The target is the HTH-type transcriptional regulator CmtR.

Target sequence: MARLGKALADPTRCRILIALLEGPEYPARLAERLDLTRSNVSNHLACLRGCGLVVGVGEGRQTRYEIADRRLARAIDDLLGVVLAVDSGAPCLDDEPGGAC

Starting binder sequence: NEMSKKELRELRRFFRKHPRAERAFLRLLPELLKIGRGEGESSPKELFEVAQGAGRFLLNILRGAKARRNQ

Backbone model:
């Protein structure tokens, strides 16, 4: 059980989970979007998959990842929505121009 | 360990200031427990451990945004 908590505690894994709220995504696109190496993203996705937070679907030469459960995704999205509304900017975004995350 | 006394105070202050965030956080916990156990109900010990991880998740989001904005 602590494995799930540890997976959630890492800042990079948090950014990956938030990116997946927008929809399924490939590791290469996550790495590009988040300015991380592909191996770093792959390692984090393996951790998230191992604890059950995401699933991977093989599509030939690529694997697309998504949040494992629709209700889980909604709960995370609801929490983020409230947090963004009460914080002056996105957790991964500043309310500055560009909105880096 | 997972959360320090300072981090727990920060989270408690945030929830006190923003009760809607606390309610959303409390709704997230059952979904996480389902993932970890596969059964609906879990022990109070397991709930506490998952809640600490989820609390850390929230703090990482808040701290990441704040730290980046200041610099």
């Amino acid at each position: 059980m602590a494995r799930l908590g540890k997976a959630l505690a890492d800042p990079t894994r948090c950014r990956i989970l938030i990116a997946l709220l927008e929809g399924p995504e490939y590791p290469a696109r996550l790495a590009e979007r988040l300015d991380l190496t592909r191996s770093n993203v792959s390692n984090h996705l393996a951790c998230l998959r191992g604890c059950g937070l995401v699933v991977g679907v093989g599509e030939g030469r690529q694997t697309r990842y998504e949040i494992a459960d629709r209700r889980l995704a909604r709960a995370i999205d609801d929490l983020l929505g409230v947090v963004l509304a009460v914080d002056s900017g996105a957790p991964c975004l500043d309310d500055e121009p560009g909105g880096a995350c | 360990n997972e959360m320090s006394k300072k981090e727990l105070r920060e989270l408690r202050r945030f929830f006190r200031k923003h009760p809607r965030a606390e309610r959303a956080f409390l709704r997230l916990l059952p979904e996480l427990l389902k993932i970890g156990r596969g059964e609906g109900e879990s022990s109070p010990k397991e709930l506490f451990e998952v809640a600490q991880g989820a609390g850390r998740f929230l703090l990482n989001i808040l701290r990441g945004a704040k730290a980046r904005r200041n610099q």

Every structure and binding outcome described here is computed, with none measured.

What happens if the first trial makes the swap Leu62→Ile in the binder's third helix?

Result: The variant comes out ahead in the prediction and becomes the best design so far. Leu62 rests against the target's Val83, whereas isoleucine, which branches closer to the backbone, only grazes it. The contacts do not explain the gain.

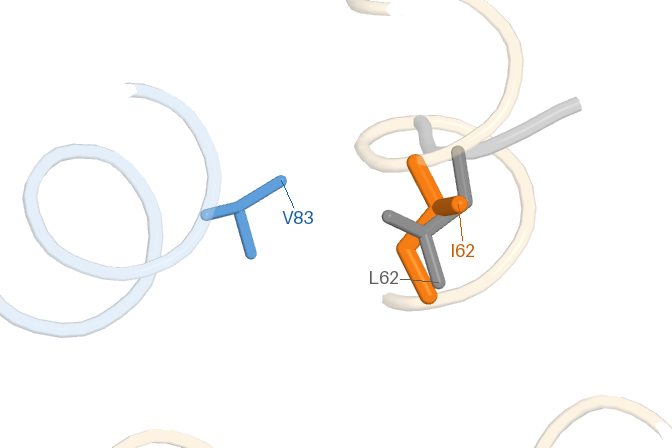
Leu62→Ile beside the target's Val83, with the old side chain in gray, the new one in orange and target residues in blue. These views use one predicted model apiece and draw its polar contacts as dashes; the text follows the consensus of the predictions, so the two can differ.

How does the binder fare with Lys34→Arg/Leu58→Ala, in its second and third helices?

Result: It is more likely to bind, by the model, and both swaps are kept. Like the lysine, Arg34 lies near the target's positive Arg71, but it also packs against that residue and forms a salt bridge with the target's Asp69. Ala58 gives up most of leucine's contact with the target's Leu79. Elsewhere, the binder's Arg20 and Glu31 gain salt bridges to the target's Asp94 and Arg71, and its Phe57 reaches the target's Leu17, while its Leu32 leaves the target's Leu72. Better charge pairing is a plausible cause, though neither swap can be credited alone.

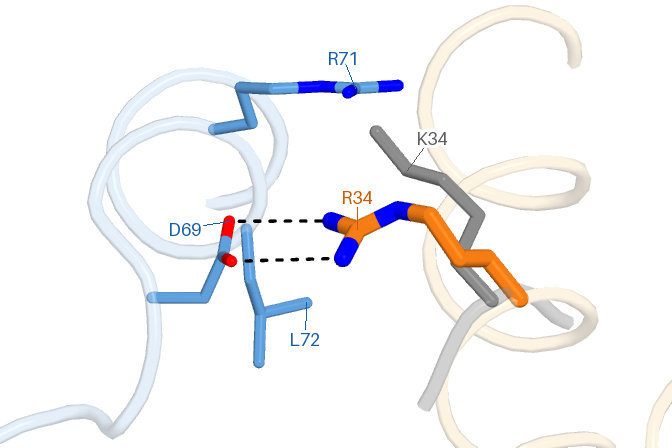
Lys34→Arg with the target's Asp69, Arg71 and Leu72.

What about a longer, flexible side chain in the third helix, Ile62→Met?

Result: This design comes out behind in the prediction, so isoleucine stays. In the best design so far, Ile62 now sits against the target's Val83, and methionine does too, but the salt bridge from the binder's Arg20 to the target's Asp94 disappears. Since isoleucine also outdoes leucine, its compact, branched shape may suit this position.

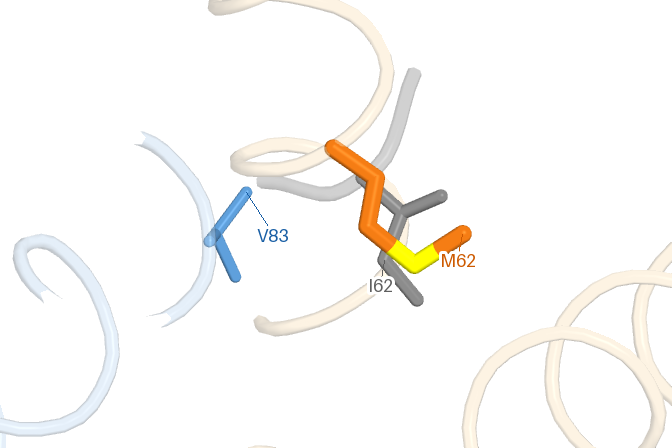
Ile62→Met next to the target's Val83.

Suppose the second and third helices take Leu32→Lys/Phe57→His: what follows?

Result: This binder is far less likely to bind, by the model, and the pair is dropped. The binder's Leu32 touches the target's Leu8, and its Phe57 nestles among the target's Leu8, Cys14, Leu17 and Ile76. The variant cannot be placed reliably on the target, so its contacts are unknown. Charged and polar groups probably suit this nonpolar surface poorly, but the trial cannot divide the blame.

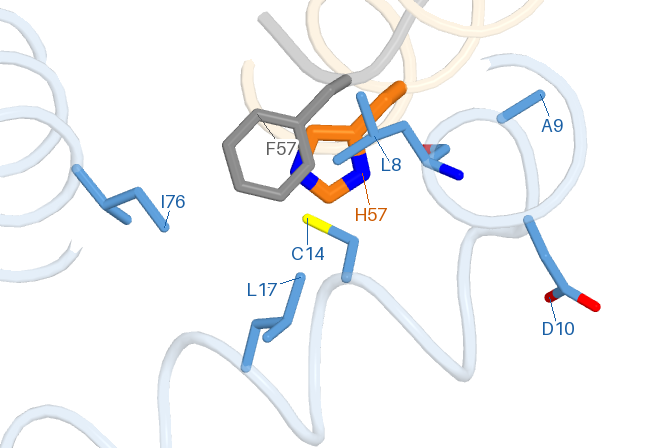
Phe57→His, overlaid on the earlier design's pose, among the target's Leu8, Cys14, Leu17 and Ile76.

Where does Phe14→Tyr/Gly38→Arg, in the first and second helices, leave the design?

Result: It comes out far ahead in the prediction and is now the best design so far. Phe14 contacts the target's Val83 and Val86, of which tyrosine keeps only Val86. Gly38 has no lasting partner, while arginine reaches the target's Asp69 to form a salt bridge. The binder's Glu39 also settles against the target's Cys51 and Gly52, and its Glu41 against the target's Ala2, although its Glu46 loses the target's Met1. The gain may reflect this broader contact, and could stem from either swap or both.

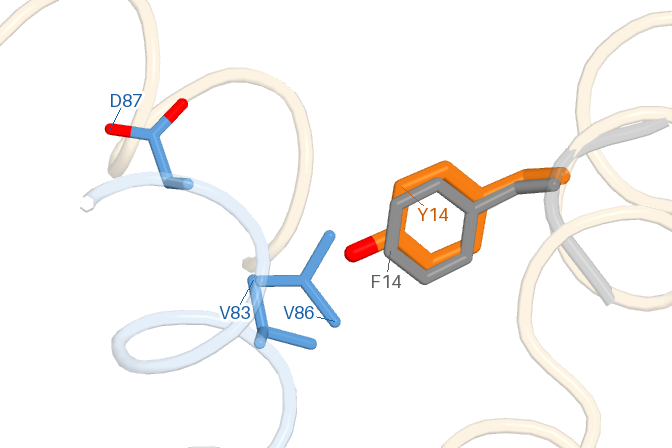
Phe14→Tyr with the target's Val83, Val86 and Asp87.

What does Glu2→Asn/Arg20→Glu do, removing a charge near the binder's N-terminus and reversing one in its second helix?

Result: The prediction is about level, and neither swap is kept. Glu2 has no regular contact, and Asn2 merely brushes the target's Met1. Glu20 retains arginine's packing against the target's Val82 but cannot pair with its negative Asp94, suggesting that this salt bridge is dispensable.

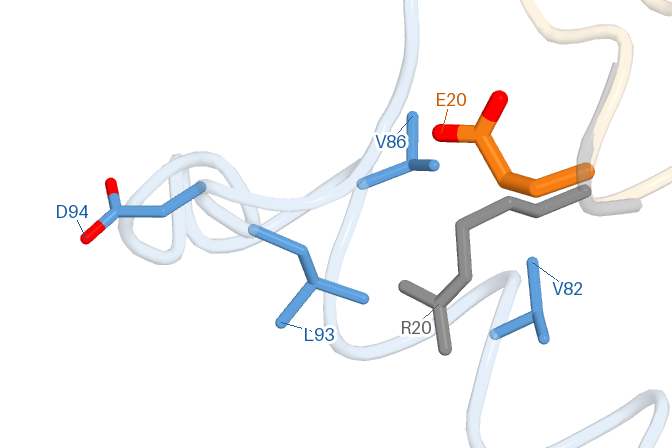
Arg20→Glu near the target's Val82, Val86, Leu93 and Asp94.

How do the larger side chains of Ile35→Trp/Val50→Met, in the second and third helices, compare?

Result: The variant is about as likely to bind, by the model, and is set aside. Ile35 lies against the target's Gly52 and Leu72. Tryptophan keeps Leu72, hydrogen bonds to the Gly52 backbone and extends to the target's Ala68 and Asp69. Methionine, like Val50, meets the target's Leu4. There seems to be room for bulk here, with no evident reward for it.

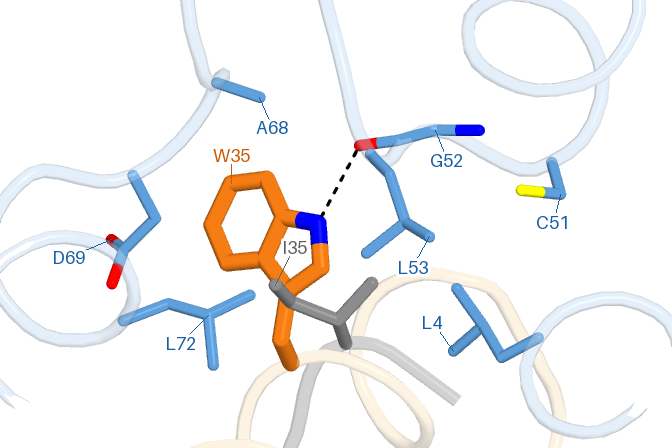
Ile35→Trp among the target's Gly52, Ala68, Asp69 and Leu72.

And what of His18→Tyr/Phe25→Trp, in the loop after the first helix and within the second?

Result: The two designs come out roughly even in the prediction, so the earlier one stands. Tyr18 keeps histidine's contact with the target's Val86 and adds its Cys101. Trp25 leans on the target's Leu79, which phenylalanine only skims. The larger rings reach further without a clear benefit.

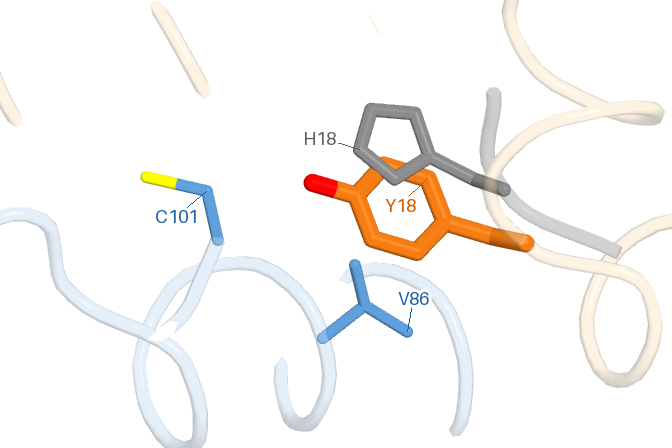
His18→Tyr with the target's Val86 and Cys101.

What if the second helix carries Arg20→Glu/Glu39→Gly?

Result: Predicted binding hardly moves, and the swaps are left out. Glu20 again holds on to the target's Val82 and loses its Asp94. Glycine, lacking a side chain, gives up Glu39's contacts with the target's Cys51 and Gly52, while the binder's Ile35 picks up the target's Leu4. The lost contacts do not appear essential.

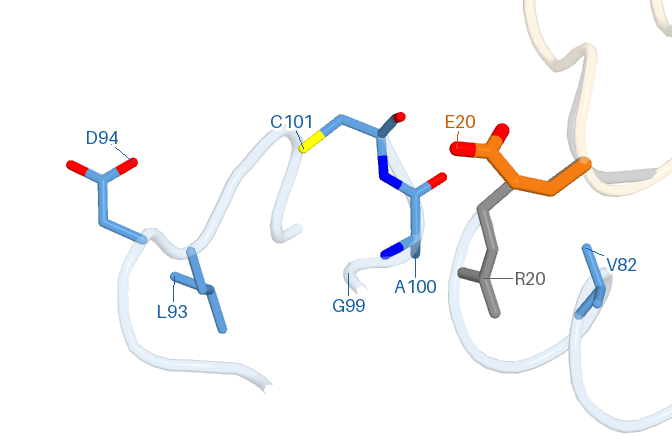
Arg20→Glu with the target's Val82, Leu93, Asp94 and Cys101.

How does the single swap Glu49→Met, in the third helix, turn out?

Result: By the model, binding is about as likely as before, and Glu49 stays. Glutamate touches the target's Met1 and Ala2 and hydrogen bonds to the Ala2 backbone. Methionine keeps only the packing on Ala2. A bond to a chain end, where water can readily compete, may be worth little.

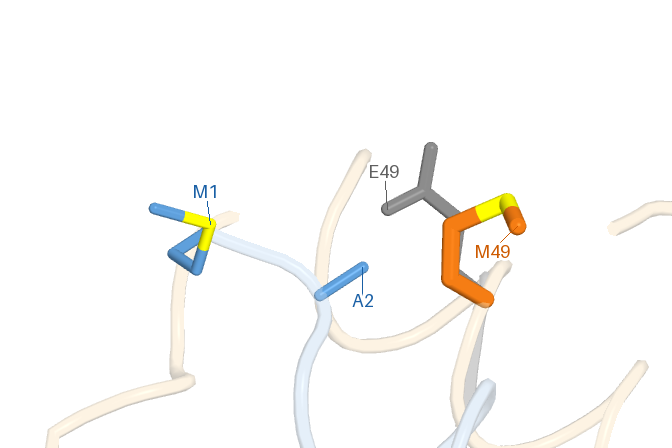
Glu49→Met beside the target's Met1 and Ala2.

What comes of Arg38→Asn in the second helix?

Result: It is close to a tie in the prediction, and Arg38 is retained. The shorter, neutral asparagine loses the salt bridge to the target's Asp69, while the binder's Arg20 gains a contact and its Arg23 a salt bridge with the target's Asp95. Perhaps these compensate, or perhaps the Arg38 bridge is not the main reason for the large gain with Phe14→Tyr/Gly38→Arg.

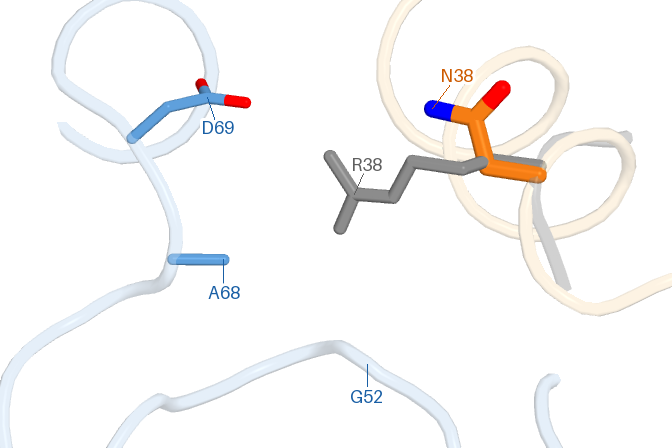
Arg38→Asn near the target's Gly52, Ala68 and Asp69.

How does the model treat Leu28→Phe/Leu32→Gln, one turn apart on the second helix?

Result: The variant comes out far behind in the prediction and is discarded. Leu28 touches the target's Ala75, and phenylalanine spreads onto its Ile76 and Leu79 as well. Leu32, which by now meets both Leu8 and Leu72 of the target, gives way to a polar side chain that keeps only Leu8. Burying an amide may be costly, which would fit the earlier trial containing Leu32→Lys, but crowding by Phe28 could also contribute.

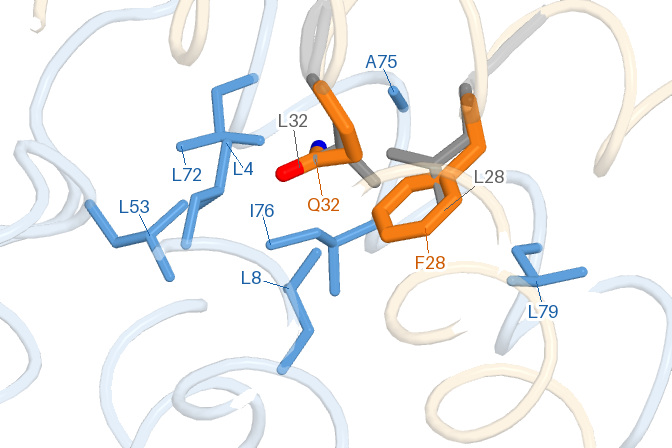
Leu28→Phe/Leu32→Gln with the target's Leu8, Leu72, Ala75, Ile76 and Leu79.

What is the effect of Phe57→Ser alone, in the third helix?

Result: The design is far less likely to bind, by the model, so Phe57 remains. The ring spans the target's Leu8, Cys14, Leu17 and Ile76, and with serine no dependable arrangement of the complex emerges. This trial isolates the position: a small, polar side chain presumably cannot fill that hydrophobic pocket.

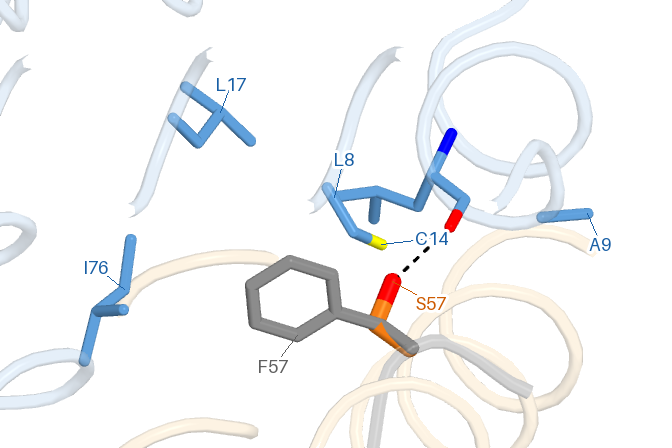
Phe57→Ser with the target's Leu8, Cys14, Leu17 and Ile76.

What does a branched side chain do in the third helix, with Glu49→Ile?

Result: The prediction is essentially unchanged, and glutamate is kept. Like methionine, isoleucine stays against the target's Ala2 but gives up the backbone hydrogen bond and the contact with its Met1. The binder's Arg69 meanwhile gains a hydrogen bond to the backbone of the target's Asp87. Position 49 appears tolerant.

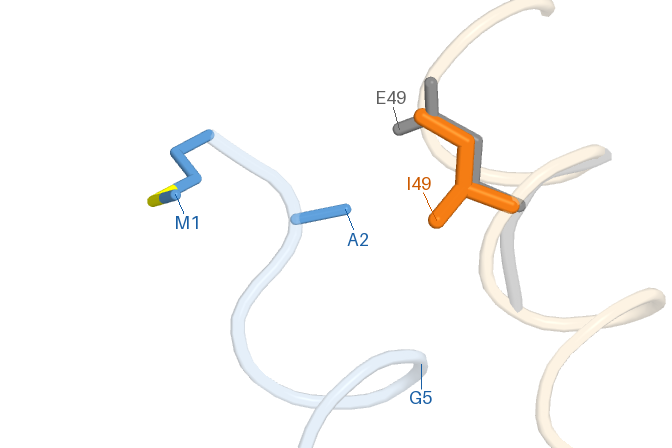
Glu49→Ile near the target's Met1, Ala2 and Gly5.

Where does Tyr14→Thr/Asn60→Met, in the first and third helices, land?

Result: It falls behind in the prediction and is not kept. Threonine loses tyrosine's contact with the target's Val86. Met60 lies along the target's Ala9, Asp10, Pro11 and Cys14, but does not make asparagine's hydrogen bond to the Ala9 backbone. The binder's Ile61 also parts from the target's Ile18. Any of these losses might account for the decline.

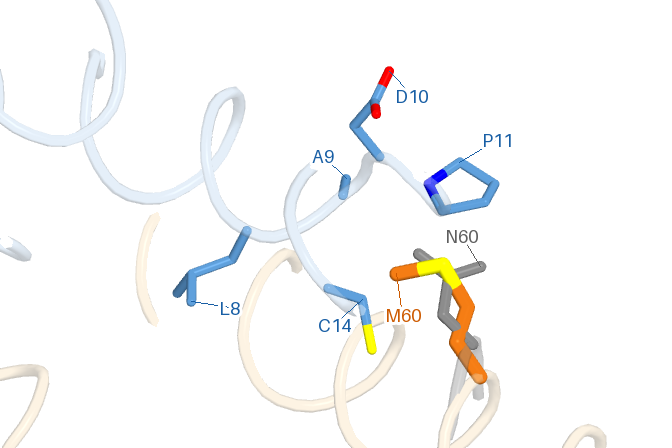
Asn60→Met with the target's Ala9, Asp10, Pro11 and Cys14.

How does Arg20→His/Phe57→Trp, in the second and third helices, play out?

Result: It comes out far behind in the prediction, and both swaps are rejected. His20 keeps the target's Val82 and trades the salt bridge with its Asp94 for contacts with its Gly99 and Ala100, including a backbone hydrogen bond. Trp57 exchanges the target's Leu17 for its Leu79, and the binder's Ile61 loses the target's Ile18 and Leu79. Since glutamate seems tolerated at position 20, an oversized ring displacing Ile61 is the likelier cause, though the trial does not isolate it.

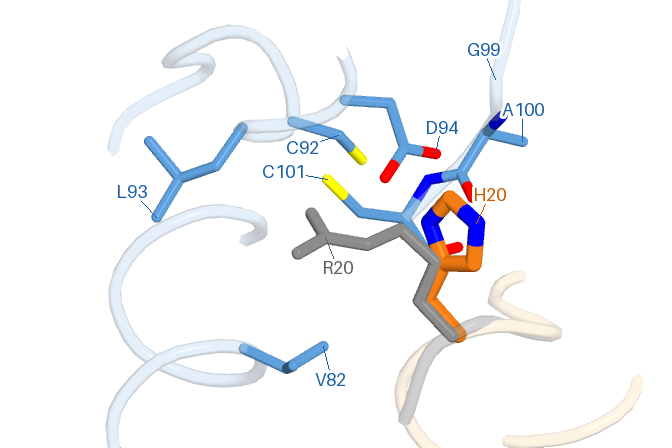
Arg20→His with the target's Val82, Asp94, Gly99 and Ala100.

The best design overall carries Phe14→Tyr/Lys34→Arg/Gly38→Arg/Leu58→Ala/Leu62→Ile. By the model, it is far more likely to bind than the starting binder, and its interface is predicted with confidence.

Final binder sequence: NEMSKKELRELRRYFRKHPRAERAFLRLLPELLRIGRREGESSPKELFEVAQGAGRFALNIIRGAKARRNQ

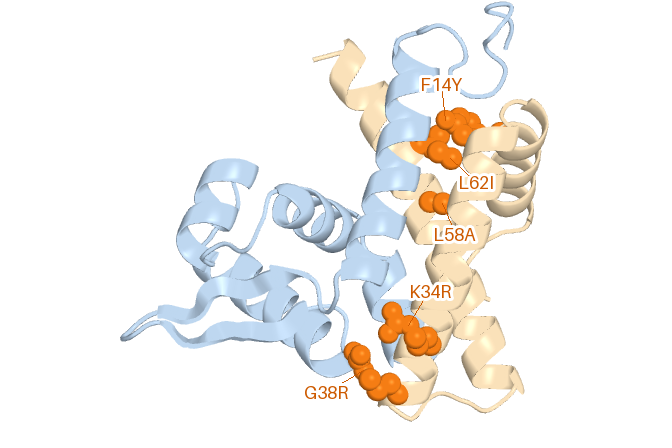
The whole final complex, with the target in pale blue, the binder in pale orange and the side chains that differ from the start as orange spheres.

So what does CmtR want from a binder? The predictions favor a closely fitted nonpolar core: the binder's Phe57 among the target's Leu8, Cys14, Leu17 and Ile76, supported by the binder's Leu28, Leu32 and Ile61. At binder position 62, beside the target's Val83, they prefer isoleucine to leucine or methionine. Around this core, the favored design has an aromatic Tyr14 on the target's Val86, Asn60 hydrogen bonding to the target's Ala9, and arginines at 34 and 38 facing the target's Asp69, although none is shown to help on its own. Binder positions 20, 38 and 49 accept some quite different side chains with little predicted effect. The changes to avoid are a small, polar residue at 57 and, on the evidence of paired swaps, histidine or tryptophan there, a polar or charged residue at 32, extra bulk at 28, and giving up Tyr14 and Asn60 together.